# Side-chain swaps in a nanobody against peptidylprolyl isomerase

The target is a peptidylprolyl isomerase from Aspergillaceae.

Target sequence: MGVTKQTISPGNGTDFPNPGSMCAIDYTGALYDPSRADNHFMGKEFDSSRSRGPLEVNIGIGKVIKGWDQGVLQMSLGERAILTISSDSAYGQRGFAGLIPAHSDLVFDCHLVSIDGKSI

Starting nanobody, numbered sequentially along the chain: QVQLVESGGGLVQAGGSLRLSCVVSGSTFRKATLGWYRQAPGKQRELVAAISANDITHYVDSVKGRFTISKDNAKKTVYLQMNSLKPEDTADYFCNLGIILGNDEPVWGQGTQVTVSS

Folding the sequences together gives this model.
């Protein structure tokens, strides 16, 4: 699996997204940095939802990068987790506009705020 | 539906300045990563600069210190301030919009020509 999930704060353990679920997710995304074990291996930040509010997106149906589709399906409602995503499950050799270099592994700090309108 | 319209190109003497603008229609501007690319005749299109939704910027080495990307959320406009222009900067300049995390293809503008004379 090209994504590893480390739970930081548990969710309710009963409500999980299905493929196609509309999820609201607060996140911070950074480049993987093996020297930053003190910060979940999060290196240079490239994106976050802080200024915009939670991202609302359908999960599990190819609307987001593979690592998100796979990782968020494993999260229960209210869970905060670190998703470490290999480049093959993210942007691969193309990267993203220089902000994410080619072949970058990524780390996301994610909080699953709602599933299909349901929240804690 | 997103549309991008570039403006501000033209003919300028080496050492001069131009400011390119790209107006974005639609509701995606606030969450988008905006970029400027350029293509000289006979060459591949290359990245020049990008700015994320969180105002994180990236510049290619050949323009660092000379070009500045910025945006105005209220006007849904991304800018490229180009200073100390060189003949090598002559190209068609294209605005680009993409969403980090999304799998949708990026959206391109039609371009605006910049010609730097010696």

All structures and binding effects here are computed predictions, not laboratory measurements.

## 1. Leu101→Phe

The starting nanobody is the first reference, the running best against which a variant is judged. Its CDR3 residue Leu101 nestles among target Tyr27, Ile65, Trp68 and Phe108, with its backbone hydrogen-bonded to target Ile65 and Tyr91. Is Leu101→Phe likely to hurt the interaction?

Prediction: Yes, it likely hurts it badly. The variant cannot be placed on the target with confidence, so its contacts are unknown. The rigid ring may be too large for this pocket. Leu101 stays.

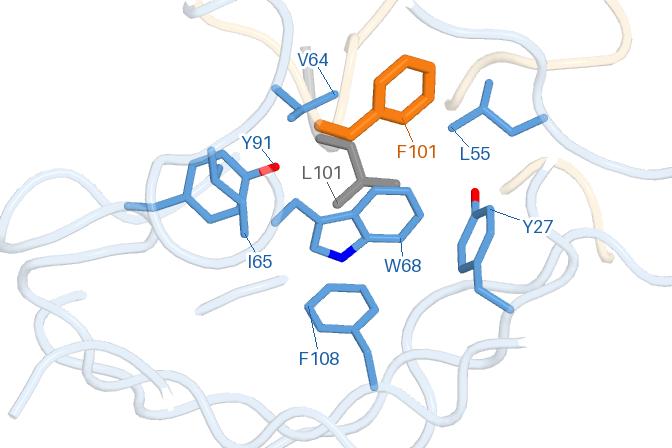
Leu101→Phe near target Tyr27, Ile65, Trp68 and Phe108, with the old side chain gray, the new one orange and target residues blue. Throughout, dashed lines are the polar contacts of just the one model drawn; only those that persist from model to model count as bonds in the text.

## 2. Gly98→Glu and Ile100→Leu

In CDR3, Gly98 only grazes target Phe96, while Ile100 rests against target Phe46, Asp47 and Phe96. Do these swaps make the nanobody bind better?

Prediction: No, predicted binding stays about the same. Glu98 forms a salt bridge with target Arg94 and lies against Phe96, and Leu100 keeps the old contacts. Binder His58 loses target Leu99, which may offset the gains. The reference is unchanged.

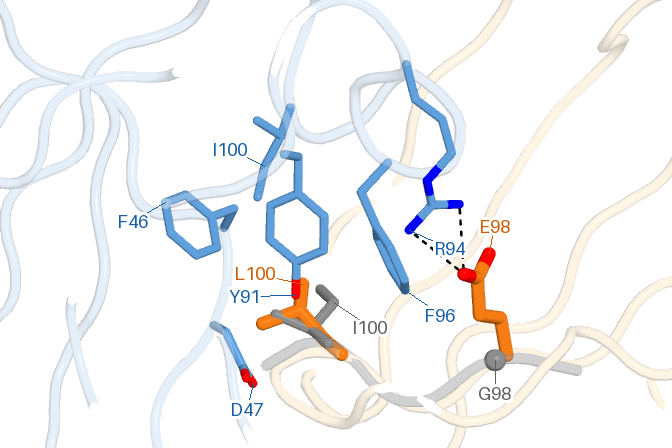
Gly98→Glu and Ile100→Leu beside target Phe46, Asp47, Arg94 and Phe96.

## 3. Thr33→Val and Gly98→Glu

Thr33 in CDR1 leans on target Phe96, which binder Gly98 hardly reaches. Does this pair of swaps impair binding?

Prediction: No, it improves modelled binding, and both swaps enter the reference. Val33 touches target Phe96 and Leu99, while Glu98 pairs with target Arg94 and meets Phe96. Binder Ile100 gains contact with the target's own Ile100, and binder His58 loses target Leu99. Trading threonine's hydroxyl for a methyl plausibly suits this nonpolar patch, though the variant does not separate the two swaps.

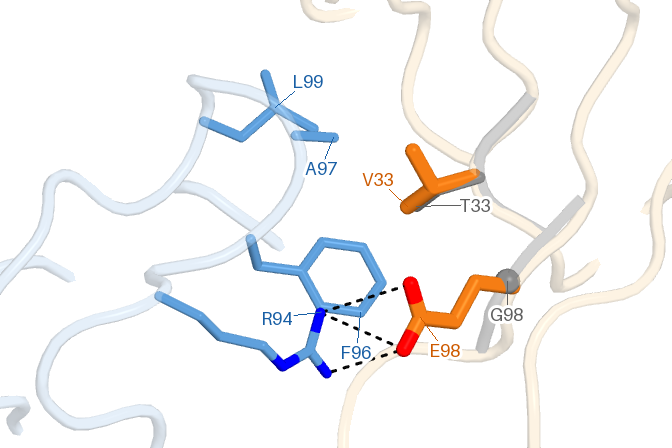
Thr33→Val and Gly98→Glu beside target Arg94, Phe96, Ala97 and Leu99.

## 4. Glu98→Tyr

Binder Glu98 holds the salt bridge to target Arg94 and touches Phe96. Should we worry that tyrosine might wreck binding?

Prediction: Yes, binding is predicted to worsen sharply. Tyr98 lies against target Phe96 and Ala97, and the backbone of binder Ile100 gains a hydrogen bond to target Tyr91. These apparently cannot make up for the lost charge pair, so Glu98 stays.

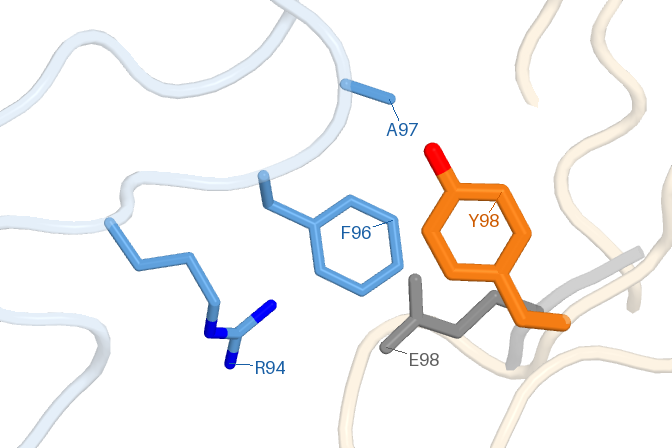
Glu98→Tyr beside target Arg94, Phe96 and Ala97.

## 5. Arg30→Leu

Arg30 in CDR1 makes only glancing contact with target Arg52. Is leucine here likely to hurt the interaction?

Prediction: No, the computed interaction stays much the same. Leu30 is just as peripheral, although binder Ala53 now meets target Arg52. Position 30 probably lies too far out to matter much, and the swap is not kept.

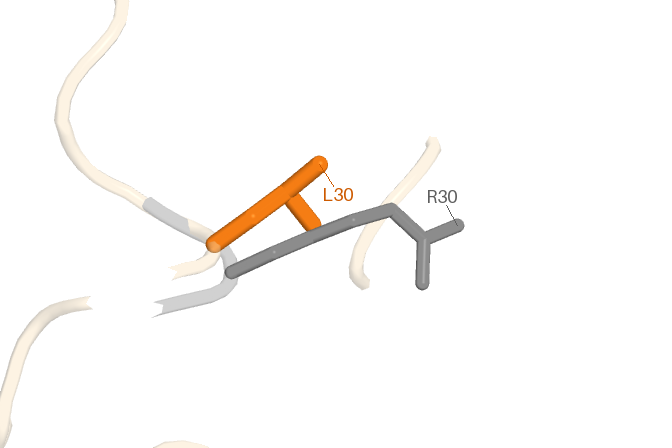
Arg30→Leu, with no target residue close enough to be drawn.

## 6. Ile56→Met and Ile100→Leu

Ile56 in CDR2 touches target Glu45 and Phe46, and binder Ile100 touches target Phe46, Asp47, Phe96 and Ile100. Do these swaps strengthen binding?

Prediction: No, modelled binding is about level. Met56 keeps the same partners, while Leu100 loses only target Ile100. Similar nonpolar side chains seem to be doing similar work. The reference stands.

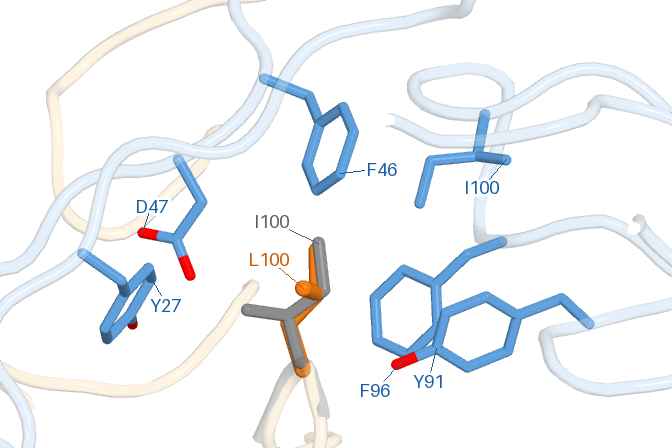
Ile100→Leu beside target Phe46, Asp47, Phe96 and Ile100.

## 7. Ile56→Leu and Ile100→Leu

Both binder isoleucines touch target Phe46, with Ile56 also reaching target Glu45, and Ile100 reaching target Asp47, Phe96 and Ile100. Does making both leucine impair binding?

Prediction: No, it should improve predicted binding, and both swaps are carried forward. Leu56 gives up target Glu45, Leu100 gives up target Ile100, and binder Ala53 gains target Arg52. Only position 56 differs from variant 6, so leucine is favored over methionine there. It may fit target Phe46 better, though the contacts offer no clear explanation.

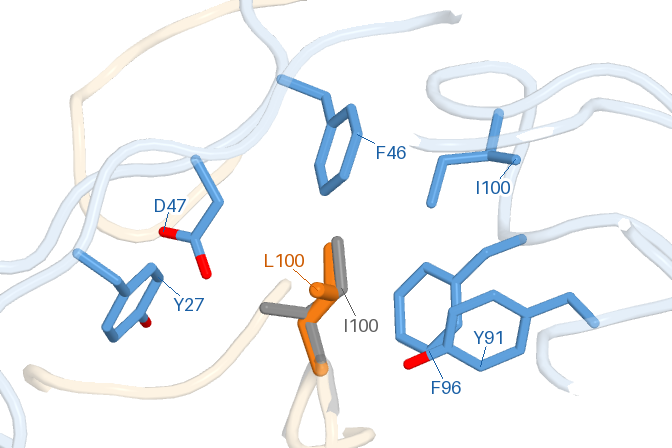
Ile100→Leu among target Phe46, Asp47, Tyr91 and Phe96.

## 8. Leu100→Thr

Binder Leu100 sits against target Phe46, Asp47 and Phe96. Is there reason to fear for binding with threonine here?

Prediction: Yes, binding is expected to fall steeply. Thr100 retains only target Asp47, and contacts shift elsewhere in the interface. A short, polar side chain probably cannot span the two aromatic rings. Leu100 stays.

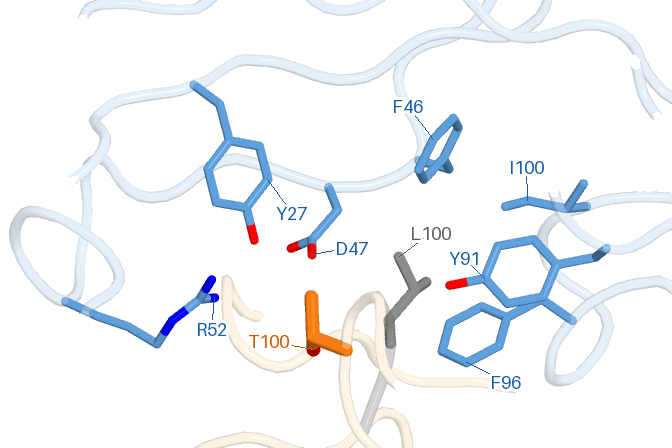
Leu100→Thr beside target Phe46, Asp47 and Phe96.

## 9. Val33→Thr and Leu100→Phe

Binder Val33 covers target Phe96 and Leu99, and binder Leu100 meets target Phe46, Asp47 and Phe96. Are these swaps likely to hurt the interaction?

Prediction: Yes, the modelled interaction is far weaker, and neither is kept. Phe100 reaches further, adding target Tyr27, Tyr91, Ile100 and Phe108, and Thr33 adds target Ala97. However, binder Asn103 loses its backbone hydrogen bond and contact with target Lys63, and framework Leu47 loses target Ala97. The ring may displace CDR3, but the return of a polar group at 33 could share the blame.

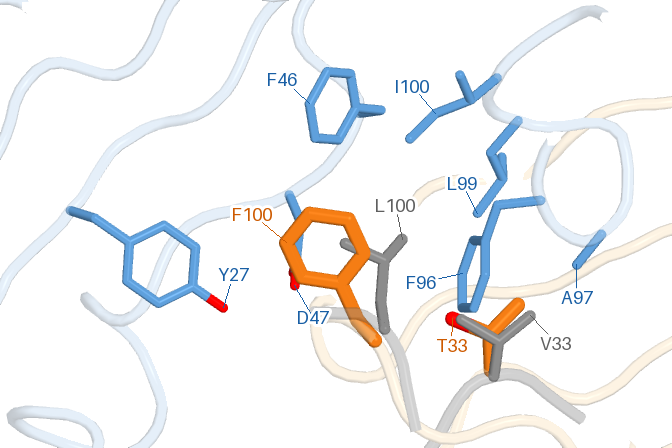
Val33→Thr and Leu100→Phe beside target Tyr27, Phe46, Phe96 and Leu99.

## 10. Thr57→Lys and Asn103→Arg

Thr57 in CDR2 just brushes target Leu99. Asn103 in CDR3 lies along target Lys63 and Val64, hydrogen-bonding to the backbone of target Gly62, Lys63 and Val64. Do two positive side chains improve binding?

Prediction: No, predicted binding hardly moves. Lys57 remains marginal. Arg103 loses the bonds to target Gly62 and Val64 but keeps the packing and the backbone bond to Lys63, which may be enough. Neither swap is kept.

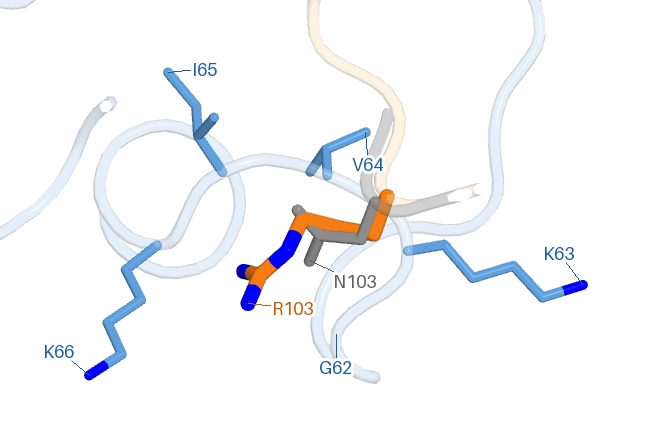
Asn103→Arg beside target Gly62, Lys63 and Val64.

## 11. Gly102→Ile

Gly102 in CDR3 scarcely contacts target Lys63 and Val64. Does isoleucine here impair binding?

Prediction: No, it improves computed binding and joins the reference. Ile102 reaches target Leu55 and Val57, and binder Leu100 gains target Tyr91. The branched side chain likely buries a hydrophobic patch that glycine leaves uncovered.

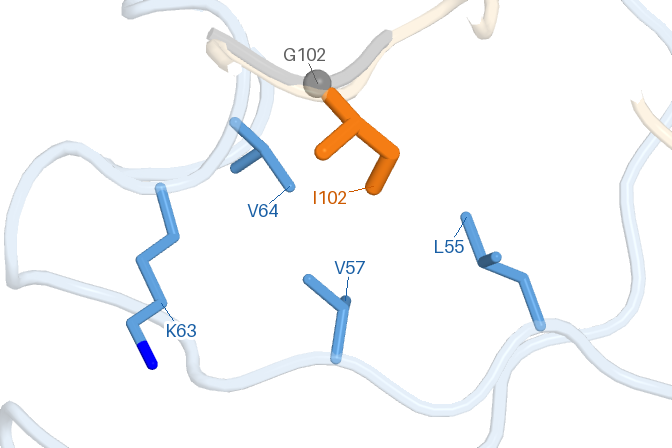
Gly102→Ile beside target Leu55, Val57, Lys63 and Val64.

## 12. Ser52→Gly and Leu100→Trp

Ser52 in CDR2 skims target Phe46 and Leu99, while binder Leu100 contacts target Phe46, Asp47, Tyr91 and Phe96. Should we worry about these swaps?

Prediction: Yes, binding is predicted to be much worse. Trp100 trades target Tyr91 for Leu99 and Ile100, and Gly52 only skims target Leu99. Among other shifts, binder Asn54 loses its hydrogen bond to target Ser48, and binder Val33 loses target Leu99. Tryptophan's bulk may unseat its neighbors, or glycine may loosen CDR2. The reference stands.

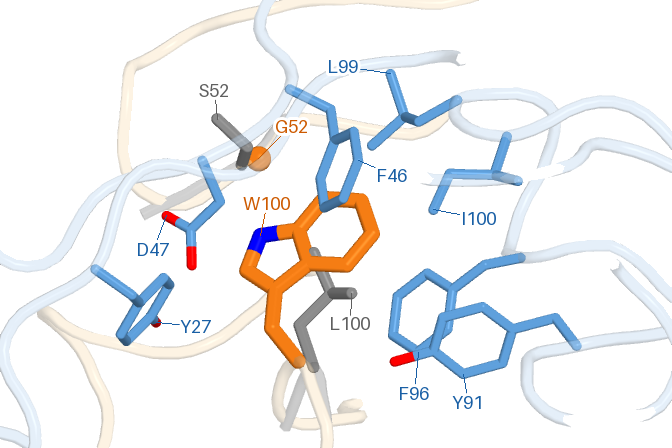
Ser52→Gly and Leu100→Trp beside target Phe46, Tyr91, Phe96 and Leu99.

## 13. Glu98→Leu

Binder Glu98 pairs with target Arg94 and rests on Phe96. Is leucine likely to hurt the interaction?

Prediction: Yes, the predicted interaction weakens. Leu98 keeps target Phe96 but cannot form the salt bridge. Binder Leu100 loses target Tyr91, while binder His58 gains target Leu99. Together with variant 4, this suggests that the negative charge matters, and Glu98 stays.

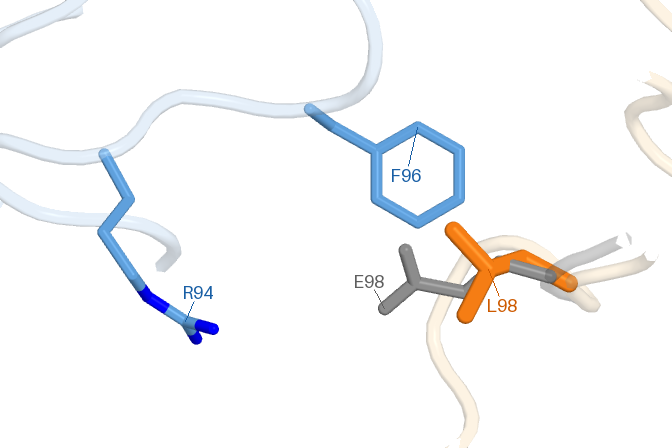
Glu98→Leu beside target Arg94 and Phe96.

## 14. Leu100→Phe and Leu101→Ile

Binder Leu100 touches target Phe46, Asp47, Tyr91 and Phe96, and binder Leu101 fills the pocket of target Tyr27, Ile65, Trp68 and Phe108. Do these swaps make binding stronger?

Prediction: No, modelled binding stays about the same, and both leucines remain. Phe100 exchanges target Tyr91 for Leu99 and Ile100. Ile101 keeps the pocket and backbone bonds, exchanging side-chain contact with target Ile65 for Leu55 and Val64. Unlike in variant 9, binder Asn103 holds on to target Lys63, so tolerance for Phe100 may depend on its surroundings.

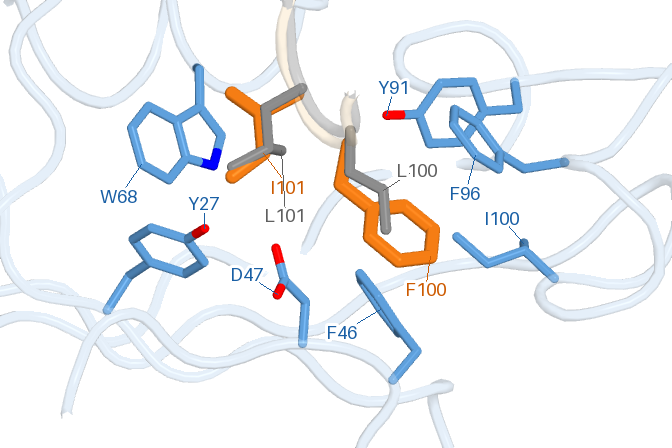
Leu100→Phe and Leu101→Ile beside target Tyr27, Phe46, Trp68 and Phe96.

## 15. Ala50→Leu and Asn103→Leu

Ala50 in CDR2 lightly touches target Ala97, and binder Asn103 hydrogen-bonds to the target backbone from Gly62 to Val64. Does leucine at both positions impair binding?

Prediction: Yes, computed binding is impaired, and the pair is dropped. Leu50 meets target Leu99. Leu103 adds target Ile65 but loses the bonds to Gly62 and Val64. Variant 10 tolerates that loss, so crowding at 50 or a wholly nonpolar side chain at 103 may be responsible.

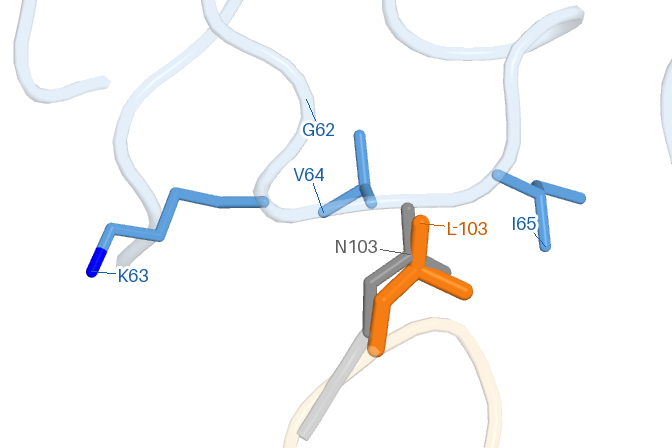
Asn103→Leu beside target Gly62, Lys63, Val64 and Ile65.

## 16. Ile102→Arg and Asn103→Lys

Binder Ile102 covers target Leu55 and Val57, and binder Asn103 bonds along target Gly62 to Val64. Should we fear that two charged residues will wreck binding?

Prediction: No, they seem to leave predicted binding about where it is. Arg102 gives up the hydrophobic contacts for a hydrogen bond to the backbone of target Glu56, which may compensate. Lys103 keeps the backbone bond to target Lys63 and still lies along Lys63 and Val64. The reference is unchanged.

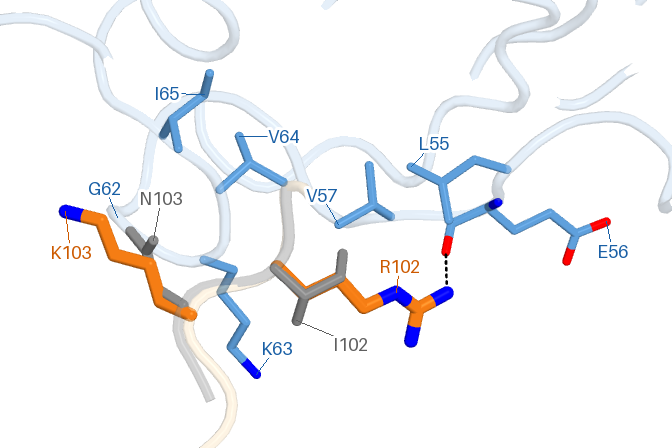
Ile102→Arg and Asn103→Lys beside target Leu55, Glu56, Val57 and Lys63.

## 17. Asn103→Gln

The side chain of binder Asn103 hydrogen-bonds to the backbone of target Gly62 and Val64. Does the longer glutamine bind better?

Prediction: No, binding is expected to stay about the same. Gln103 loses those bonds, keeps the backbone bond to target Lys63 and adds contact with Ile65. The side-chain bonds again look dispensable, but with no gain, Asn103 stays.

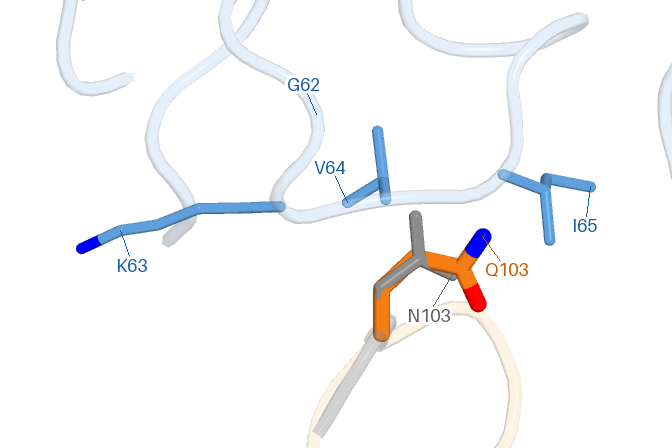
Asn103→Gln beside target Gly62, Lys63, Val64 and Ile65.

## 18. Leu101→Ile

Binder Leu101 sits among target Tyr27, Ile65, Trp68 and Phe108. Does swapping it alone for isoleucine impair binding?

Prediction: No, modelled binding is left intact. Ile101 trades side-chain contact with target Ile65 for Leu55 and Val64, and keeps its backbone bonds to target Ile65 and Tyr91. The pocket seems to accept either isomer, and Leu101 is retained.

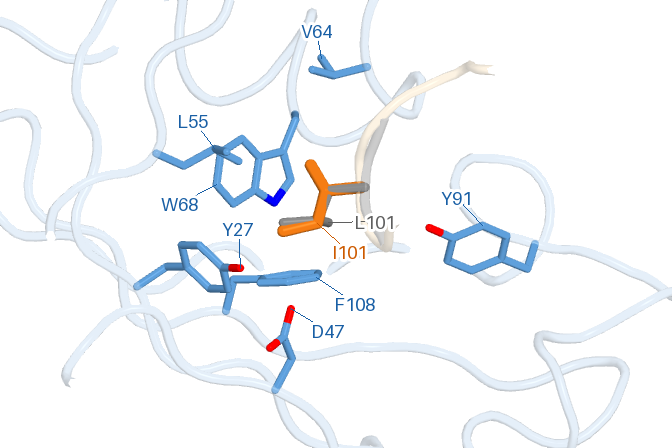
Leu101→Ile beside target Tyr27, Leu55, Val64, Trp68 and Phe108.

## The final design and what the target favors

The best design is variant 11, which carries Thr33→Val, Ile56→Leu, Gly98→Glu, Ile100→Leu and Gly102→Ile. It is predicted to bind far better than the starting nanobody, with a confidently modelled interface.

Final sequence: QVQLVESGGGLVQAGGSLRLSCVVSGSTFRKAVLGWYRQAPGKQRELVAAISANDLTHYVDSVKGRFTISKDNAKKTVYLQMNSLKPEDTADYFCNLEILLINDEPVWGQGTQVTVSS

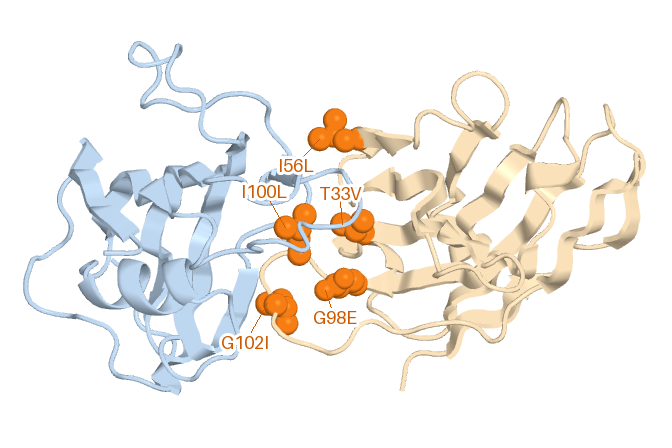
The final complex, with the target pale blue, the binder pale orange and side chains that differ from the start as orange spheres.

The predictions favor an interface carried by CDR3. They call for glutamate at binder position 98 to pair with target Arg94, leucine at 100 against target Phe46 and Phe96, and leucine or isoleucine at 101 in the target's aromatic pocket. At 102, isoleucine on target Leu55 and Val57 beats glycine, while arginine does about as well when paired with Lys103. Position 103 accepts several polar or positive side chains, all retaining the backbone bond to target Lys63. Binder Val33 and Leu56, each adopted alongside another swap, give nonpolar support on target Phe96 and Phe46, respectively.

The predictions argue against losing the charge at binder position 98, threonine at 100 and phenylalanine at 101. Aromatic rings at 100 are risky, though seen only in combinations, as is the pairing of Leu50 with Leu103. Overall, they favor matched charge and medium-sized aliphatic side chains over bulk that merely touches more of the target.